The target is a cold-shock protein from Phascolarctobacterium.

Target sequence: MVIVGKVKWFDPNRGFGFIEHGGKGKDVFVHFSAIQNITGYRALHDGQHVCYQIVRGKNGPMAINVTPLSFIRA

Starting nanobody (VHH) sequence: QVQLVESGGGLVQVGGSLRLSCVVSGSDANLFVMGWYRQAPGKRREMVADIIGDDSLDYAGSVKGRFTISRDNAKKTSYLQMNNVKPEDTGVYYCRLFSSRSYWGQGTQVTVSS

Folding the sequences together gives this model.
Amino acid sequence: MVIVGKVKWFDPNRGFGFIEHGGKGKDVFVHFSAIQNITGYRALHDGQHVCYQIVRGKNGPMAINVTPLSFIRA
Amino acid sequence: QVQLVESGGGLVQVGGSLRLSCVVSGSDANLFVMGWYRQAPGKRREMVADIIGDDSLDYAGSVKGRFTISRDNAKKTSYLQMNNVKPEDTGVYYCRLFSSRSYWGQGTQVTVSS
Repeated sequence: MVIVGKVKWFDPNRGFGFIEHGGKGKDVFVHFSAIQNITGYRALHDGQHVCYQIVRGKNGPMAINVTPLSFIRA
Repeated sequence: QVQLVESGGGLVQVGGSLRLSCVVSGSDANLFVMGWYRQAPGKRREMVADIIGDDSLDYAGSVKGRFTISRDNAKKTSYLQMNNVKPEDTGVYYCRLFSSRSYWGQGTQVTVSS
């Protein structure tokens, strides 16, 4: 199931960050290796909107198939 | 409400060992990334070790080979095993939980004496 969320913060040097889950869910861990559809260096920006899926494990939820939602430029 | 409580600090002789514990209690915080930080008097708080997921570990260069971070997810607990301690390891040790914001414990004092 694909979900839309907002990257709360991402550390490009360490390659991980957290996605805010709509205000009531747990924050979702994101690793740079889960980012798709980007050429070059895989990183996200604070406040960036993304599509993703959640995998739940023993340490908490993490994102997979993360795609930036940056379609229209002014 | 998320709370972090450190324990296990105290006096330890140079070359000795000490094990710190941090218990996470409260709400549904994501436990994927946890860490240990320390602050000596007059210095900034610095990273000691982070554990990311199951087995991704980061250490400060000054503690590599001497300290080990680990965790027990069932107990919501992270550990810092400190071996072969040195005088420069003296300080207040804080556990950290990474999320959309960081959560910090109150700290536990470690004093290395000769």

Structures and outcomes alike are computed: a prediction, not an experiment, judges each design.

## Design 1: F32N

Binder F32 (numbering is sequential along each chain) lies in CDR1. It rests against target F29, N59 and M62, and its main chain hydrogen-bonds to that of N59. With F32N the design ranks higher and becomes the incumbent, the best so far, on which further substitutions are made.

Asparagine keeps the main-chain bond and the contacts with target F29 and N59, gives up M62, and adds a side-chain hydrogen bond to the N59 backbone. Binder L31 also settles against target N59, while binder D54 loses a salt bridge to target K58. A better polar fit to this loop probably outweighs the losses.

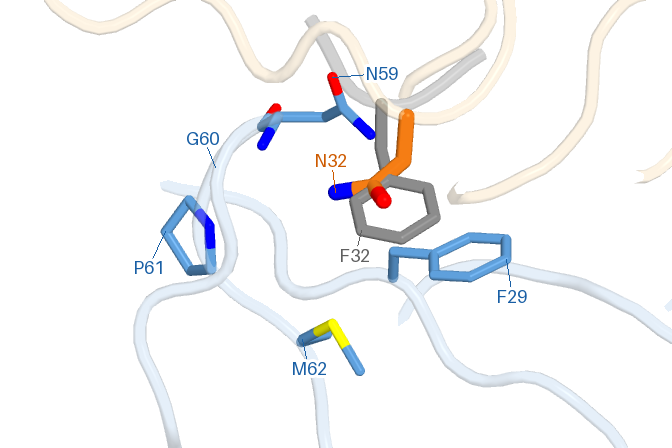
F32N beside target F29, N59, G60, P61 and M62, with the old side chain gray, the new one orange and target residues blue. Throughout, dashed lines are the polar contacts of just the one model drawn; the discussion ignores those that don't recur across predictions.

## Design 2: D58S

In CDR2, binder D58 forms a salt bridge with target R14. Computed binding goes down with D58S, and the incumbent stands.

Serine scarcely reaches the arginine. Elsewhere, binder D50 gains packing against target R14, and binder F98 loses contact with target F18. The likely cost is the ion pair, which a short, neutral side chain cannot replace.

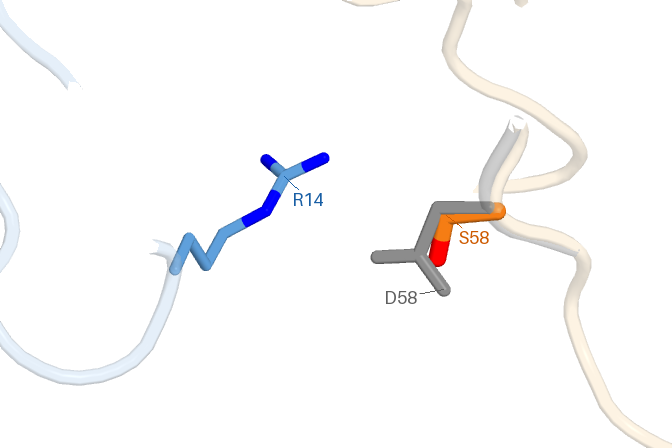
D58S shown with target R14.

## Design 3: L31Y

Binder L31, in CDR1, leans on target N59 and shares a main-chain hydrogen bond with it. L31Y is predicted to be deleterious and is not kept.

Tyrosine preserves both interactions, so the contacts do not explain the decline.

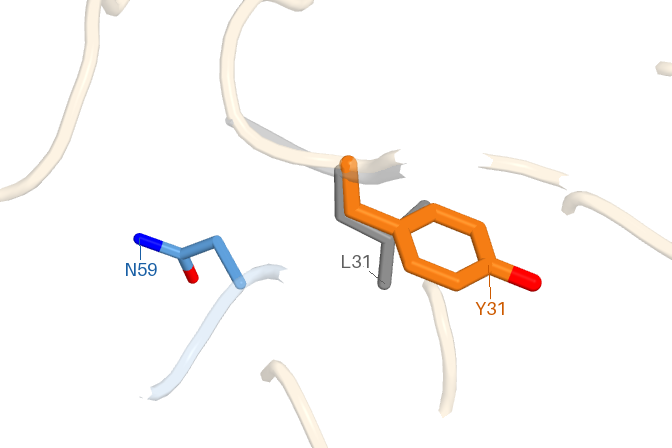
L31Y beside target N59.

## Design 4: G53L

G53L adds a hydrophobic side chain to a CDR2 glycine whose backbone hydrogen-bonds to target N59. The design ranks lower than the incumbent.

Leucine reaches target F29, H31 and M62, and binder D50 gains packing against target R14. However, target N59 loses its hydrogen bonds to both binder position 53 and framework residue R71. Making room for leucine seems to disturb a polar network worth more than the added packing.

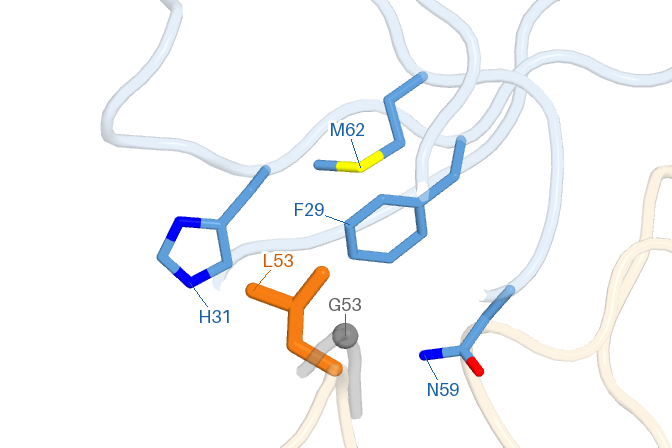
G53L with target F29, H31, N59 and M62.

## Design 5: G53R

G53R replaces the same glycine, with its backbone bond to target N59, by a long cationic residue. Computed binding goes down sharply, and glycine stays.

Arginine lies against target F29 and H31 and hydrogen-bonds to the histidine, but the bonds from binder position 53 and R71 to target N59 again disappear. Two dissimilar side chains causing the same loss suggests that the site depends on glycine's small size or backbone freedom. Arginine may pay a further price for partly burying its charge.

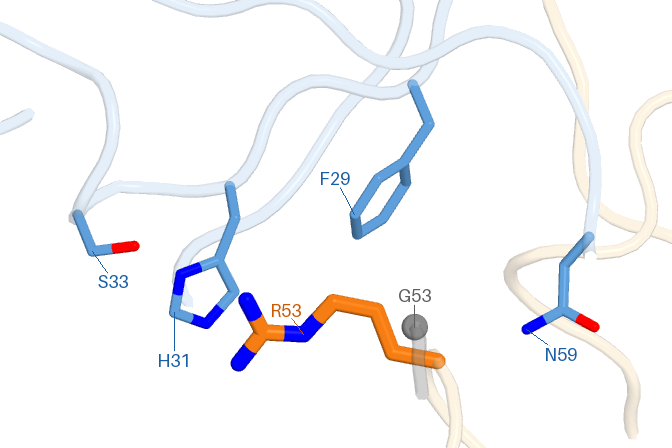
G53R with target F29, H31, S33 and N59.

## Design 6: V33W

Binder V33, in CDR1, nestles among target F16, F18 and F29. With V33W, the design ranks far below the incumbent.

The prediction yields no reliable binding geometry, so new contacts cannot be assigned. Aromatic partners might seem to invite another ring, but a space that fits valine is probably too small for an indole.

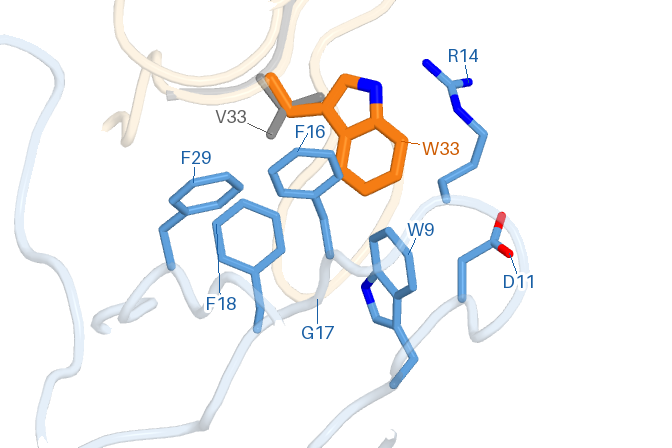
V33W with target residues including W9, F16, F18 and F29.

## Design 7: L31D

L31D puts a carboxylate where the CDR1 leucine touches target N59 and pairs with its backbone. The substitution is predicted to be strongly deleterious, and leucine is retained.

Aspartate maintains both local interactions, but binder R71 loses its hydrogen bond to target N59. The charge may be costly to desolvate or may unsettle neighboring residues. Together with L31Y, this suggests that leucine contributes something beyond its direct contacts, perhaps support for the shape of CDR1.

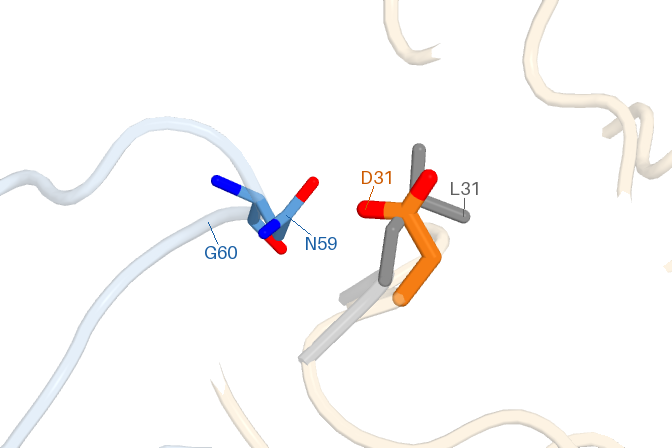
L31D beside target N59 and G60.

## Design 8: D50S

Binder D50, in CDR2, is the other salt-bridge partner of target R14. D50S sends computed binding steeply down, leaving the incumbent in place.

The variant cannot be placed on the target with confidence. Loss of the ion pair is the simplest inference, and comparison with D58S suggests that D50 is the more important of the binder's two aspartates here.

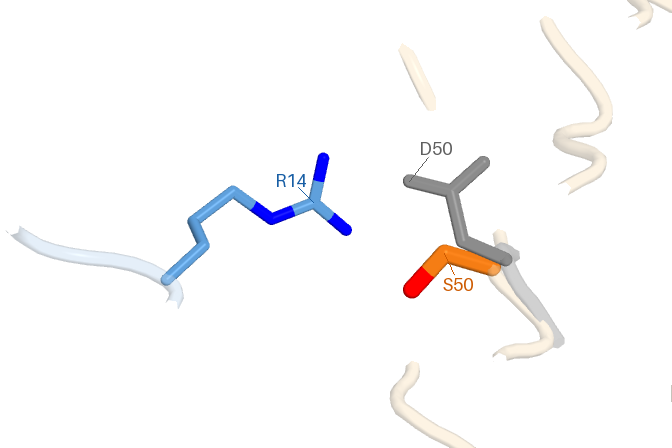
D50S, laid onto the earlier design's pose, with target R14.

## Design 9: V33F

V33F places a single aromatic ring where the binder's valine meets target F16, F18 and F29. This design ranks far lower and is set aside.

As with tryptophan, no dependable arrangement of the complex emerges. Phenylalanine preserves hydrophobic character, so size and shape are the likelier problem: even one ring may hold the surfaces apart.

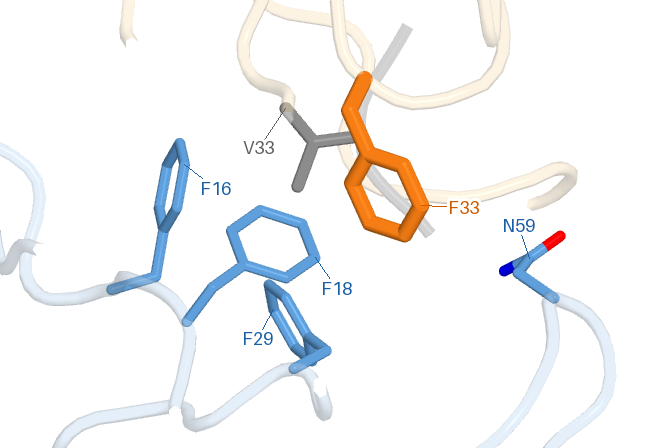
V33F with target F16, F18, F29 and N59.

## Design 10: N32V

The incumbent's N32 contacts target F29 and N59, and bonds to the N59 backbone through both its main chain and its amide. N32V is predicted to be highly deleterious, so asparagine stays.

Valine touches target F29, N59, G60 and M62 and keeps the main-chain bond, but its side chain cannot hydrogen-bond. Binder N30 shifts its packing from target F18 to G60 and P61, and binder R71 loses its bond to target N59. Since asparagine outranks both phenylalanine and valine, this position appears to reward a well-placed amide over hydrophobic coverage.

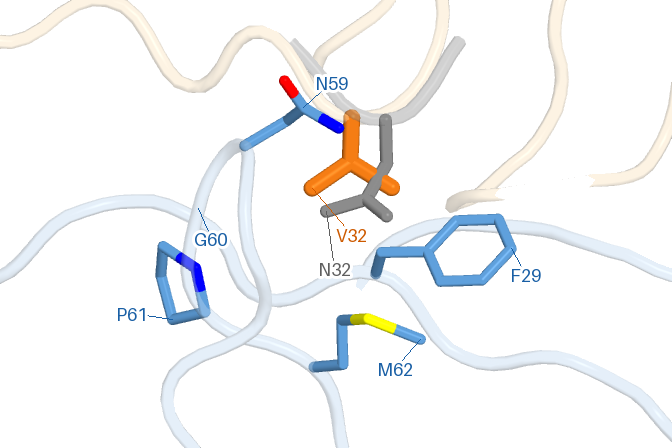
N32V with target F29, N59, G60, P61 and M62.

## Design 11: S99Y

In CDR3, binder S99 hydrogen-bonds to target W9 through its backbone and to target D27 through its hydroxyl. Computed binding goes down with S99Y, which is dropped.

Tyrosine keeps the W9 bond, lies against target F18 and D27, and bonds to the backbone of target G25 instead of to D27. Meanwhile, binder V33 and F98 lose contact with target F18, and binder S100 loses its backbone bond to target D27. The ring apparently gains its contacts at its neighbors' expense.

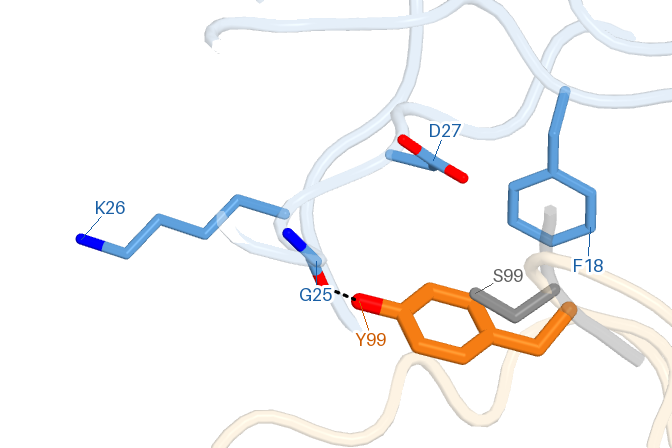
S99Y with target F18, G25, K26 and D27.

## Design 12: S100Y

Binder S100, next along CDR3, touches target K8 and holds target D27 with backbone and side-chain hydrogen bonds. S100Y ranks far lower than the incumbent.

Tyrosine spreads over target K8, E20 and D27, but neither hydrogen bond survives. Serine's hydroxyl sits close enough to its own backbone for both to engage one carboxylate. Tyrosine's is much farther out, and covering charged residues with a ring is probably poor compensation.

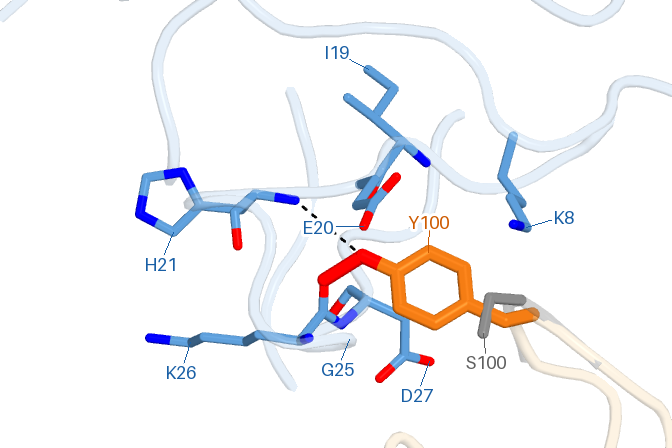
S100Y with target residues including K8, E20 and D27.

## Design 13: N30D

Binder N30, in CDR1, rests on target F18 and hydrogen-bonds to the backbones of target D27 and P61. With the similarly shaped aspartate of N30D, computed binding goes far down, and the substitution is rejected.

Aspartate only grazes the target. Binder N32 redirects its side-chain bond from target N59 to P61, and binder D28 gains a backbone bond to target K26. Binder V33 loses target F18, and binder S99 its bond to target W9. An amide can donate hydrogen bonds to backbone carbonyls, whereas a carboxylate cannot, which plausibly explains the widespread disturbance.

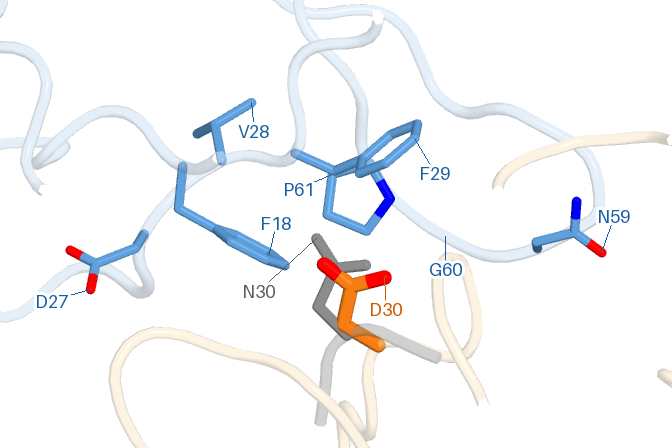
N30D with target residues including F18, D27, N59 and P61.

## Design 14: I52V

I52V trims one carbon from a CDR2 side chain that sits against target F16 and F29. The change is predicted to be deleterious, and isoleucine remains.

Valine touches the same rings, so no lost partner accounts for the result. It may simply fill the space less completely.

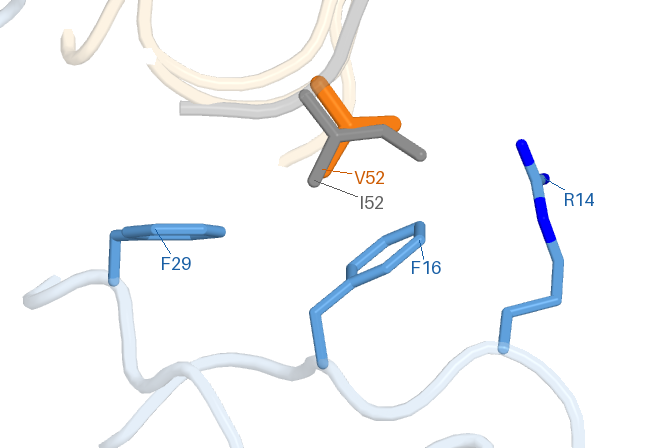
I52V with target R14, F16 and F29.

## Design 15: S56R

Binder S56, in CDR2, makes no consistent contact with the target. With S56R the design ranks higher and becomes the incumbent, carrying F32N along.

Arginine hydrogen-bonds to the backbone of target R14, while binder F98 loses contact with target F16. The new bond brings two positive side chains close together but appears to outweigh their repulsion, perhaps because binder D50 and D58 offset the charge nearby.

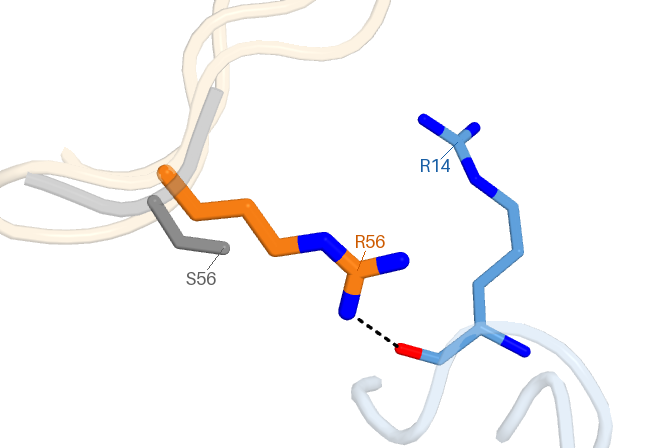
S56R beside target R14.

## Design 16: S99Q

S99Q lengthens the CDR3 serine that hydrogen-bonds to target W9 and D27. Against the new incumbent, it is predicted to be neutral and is not adopted.

Glutamine keeps the backbone bond to W9 and trades the D27 hydrogen bond for packing, while binder D28 gains contact with target K26. Unlike tyrosine, it leaves its neighbors' contacts intact, which may be why it is tolerated.

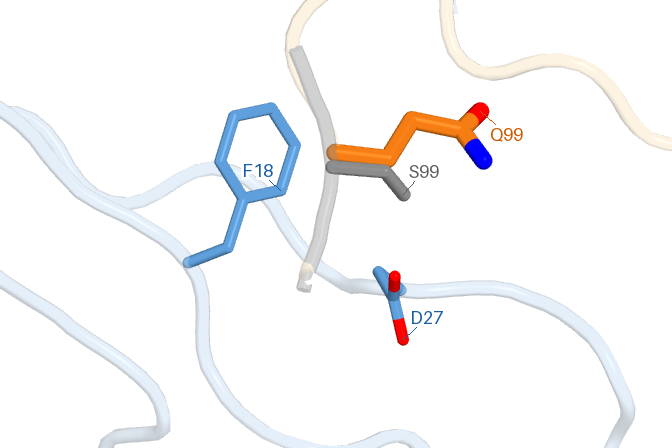
S99Q with target F18 and D27.

## Design 17: V33F with R56

V33F is now made in the incumbent carrying R56, where valine still contacts target F16, F18 and F29. Computed binding again goes down sharply, and valine stays.

The predicted placement is too uncertain to read contacts from. The added CDR2 bond does not appear to rescue what is probably a steric mismatch.

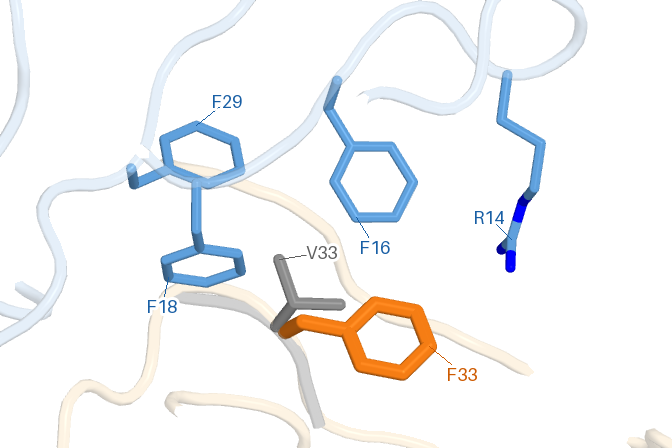
V33F with target R14, F16, F18 and F29.

## What the predictions favor

The best design overall is design 15, combining F32N and S56R. It ranks far higher than the starting nanobody, and its interface is predicted with moderate confidence.

Final sequence: QVQLVESGGGLVQVGGSLRLSCVVSGSDANLNVMGWYRQAPGKRREMVADIIGDDRLDYAGSVKGRFTISRDNAKKTSYLQMNNVKPEDTGVYYCRLFSSRSYWGQGTQVTVSS

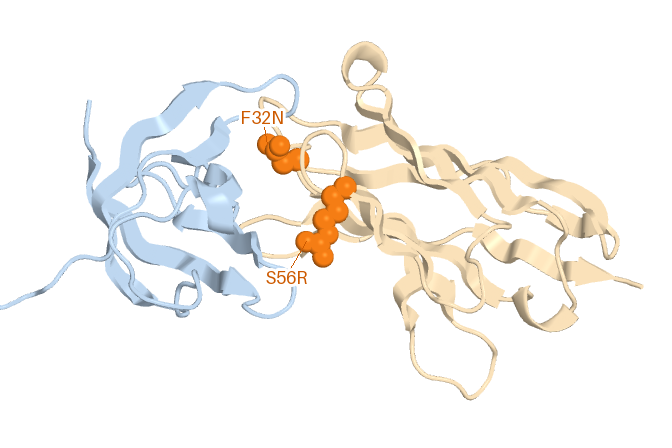
The whole final complex, with the target pale blue, the binder pale orange and side chains that differ from the start as orange spheres.

Against the target's aromatic patch of F16, F18 and F29, the predictions favor closely sized aliphatic residues: valine at binder position 33 and isoleucine at 52. Around target N59 they favor a hydrogen-bond network involving binder L31, N32, G53, D54, R71 and N73, although the last three are untested by substitution. Binder position 30 is best served by an amide able to donate to the target backbone.

Target R14 is best matched by aspartates at binder positions 50 and 58, with arginine at 56 reaching its backbone. Target D27 favors serine at binder position 100, while position 99 accepts serine or glutamine.

The predictions argue against aromatic residues at binder positions 31, 33, 99 and 100, carboxylates at 30 and 31, hydrophobic residues at 32, bulk at 53, and removal of either salt bridge to target R14. On this surface, extra packing does not make up for a disrupted hydrogen-bond network in computed binding.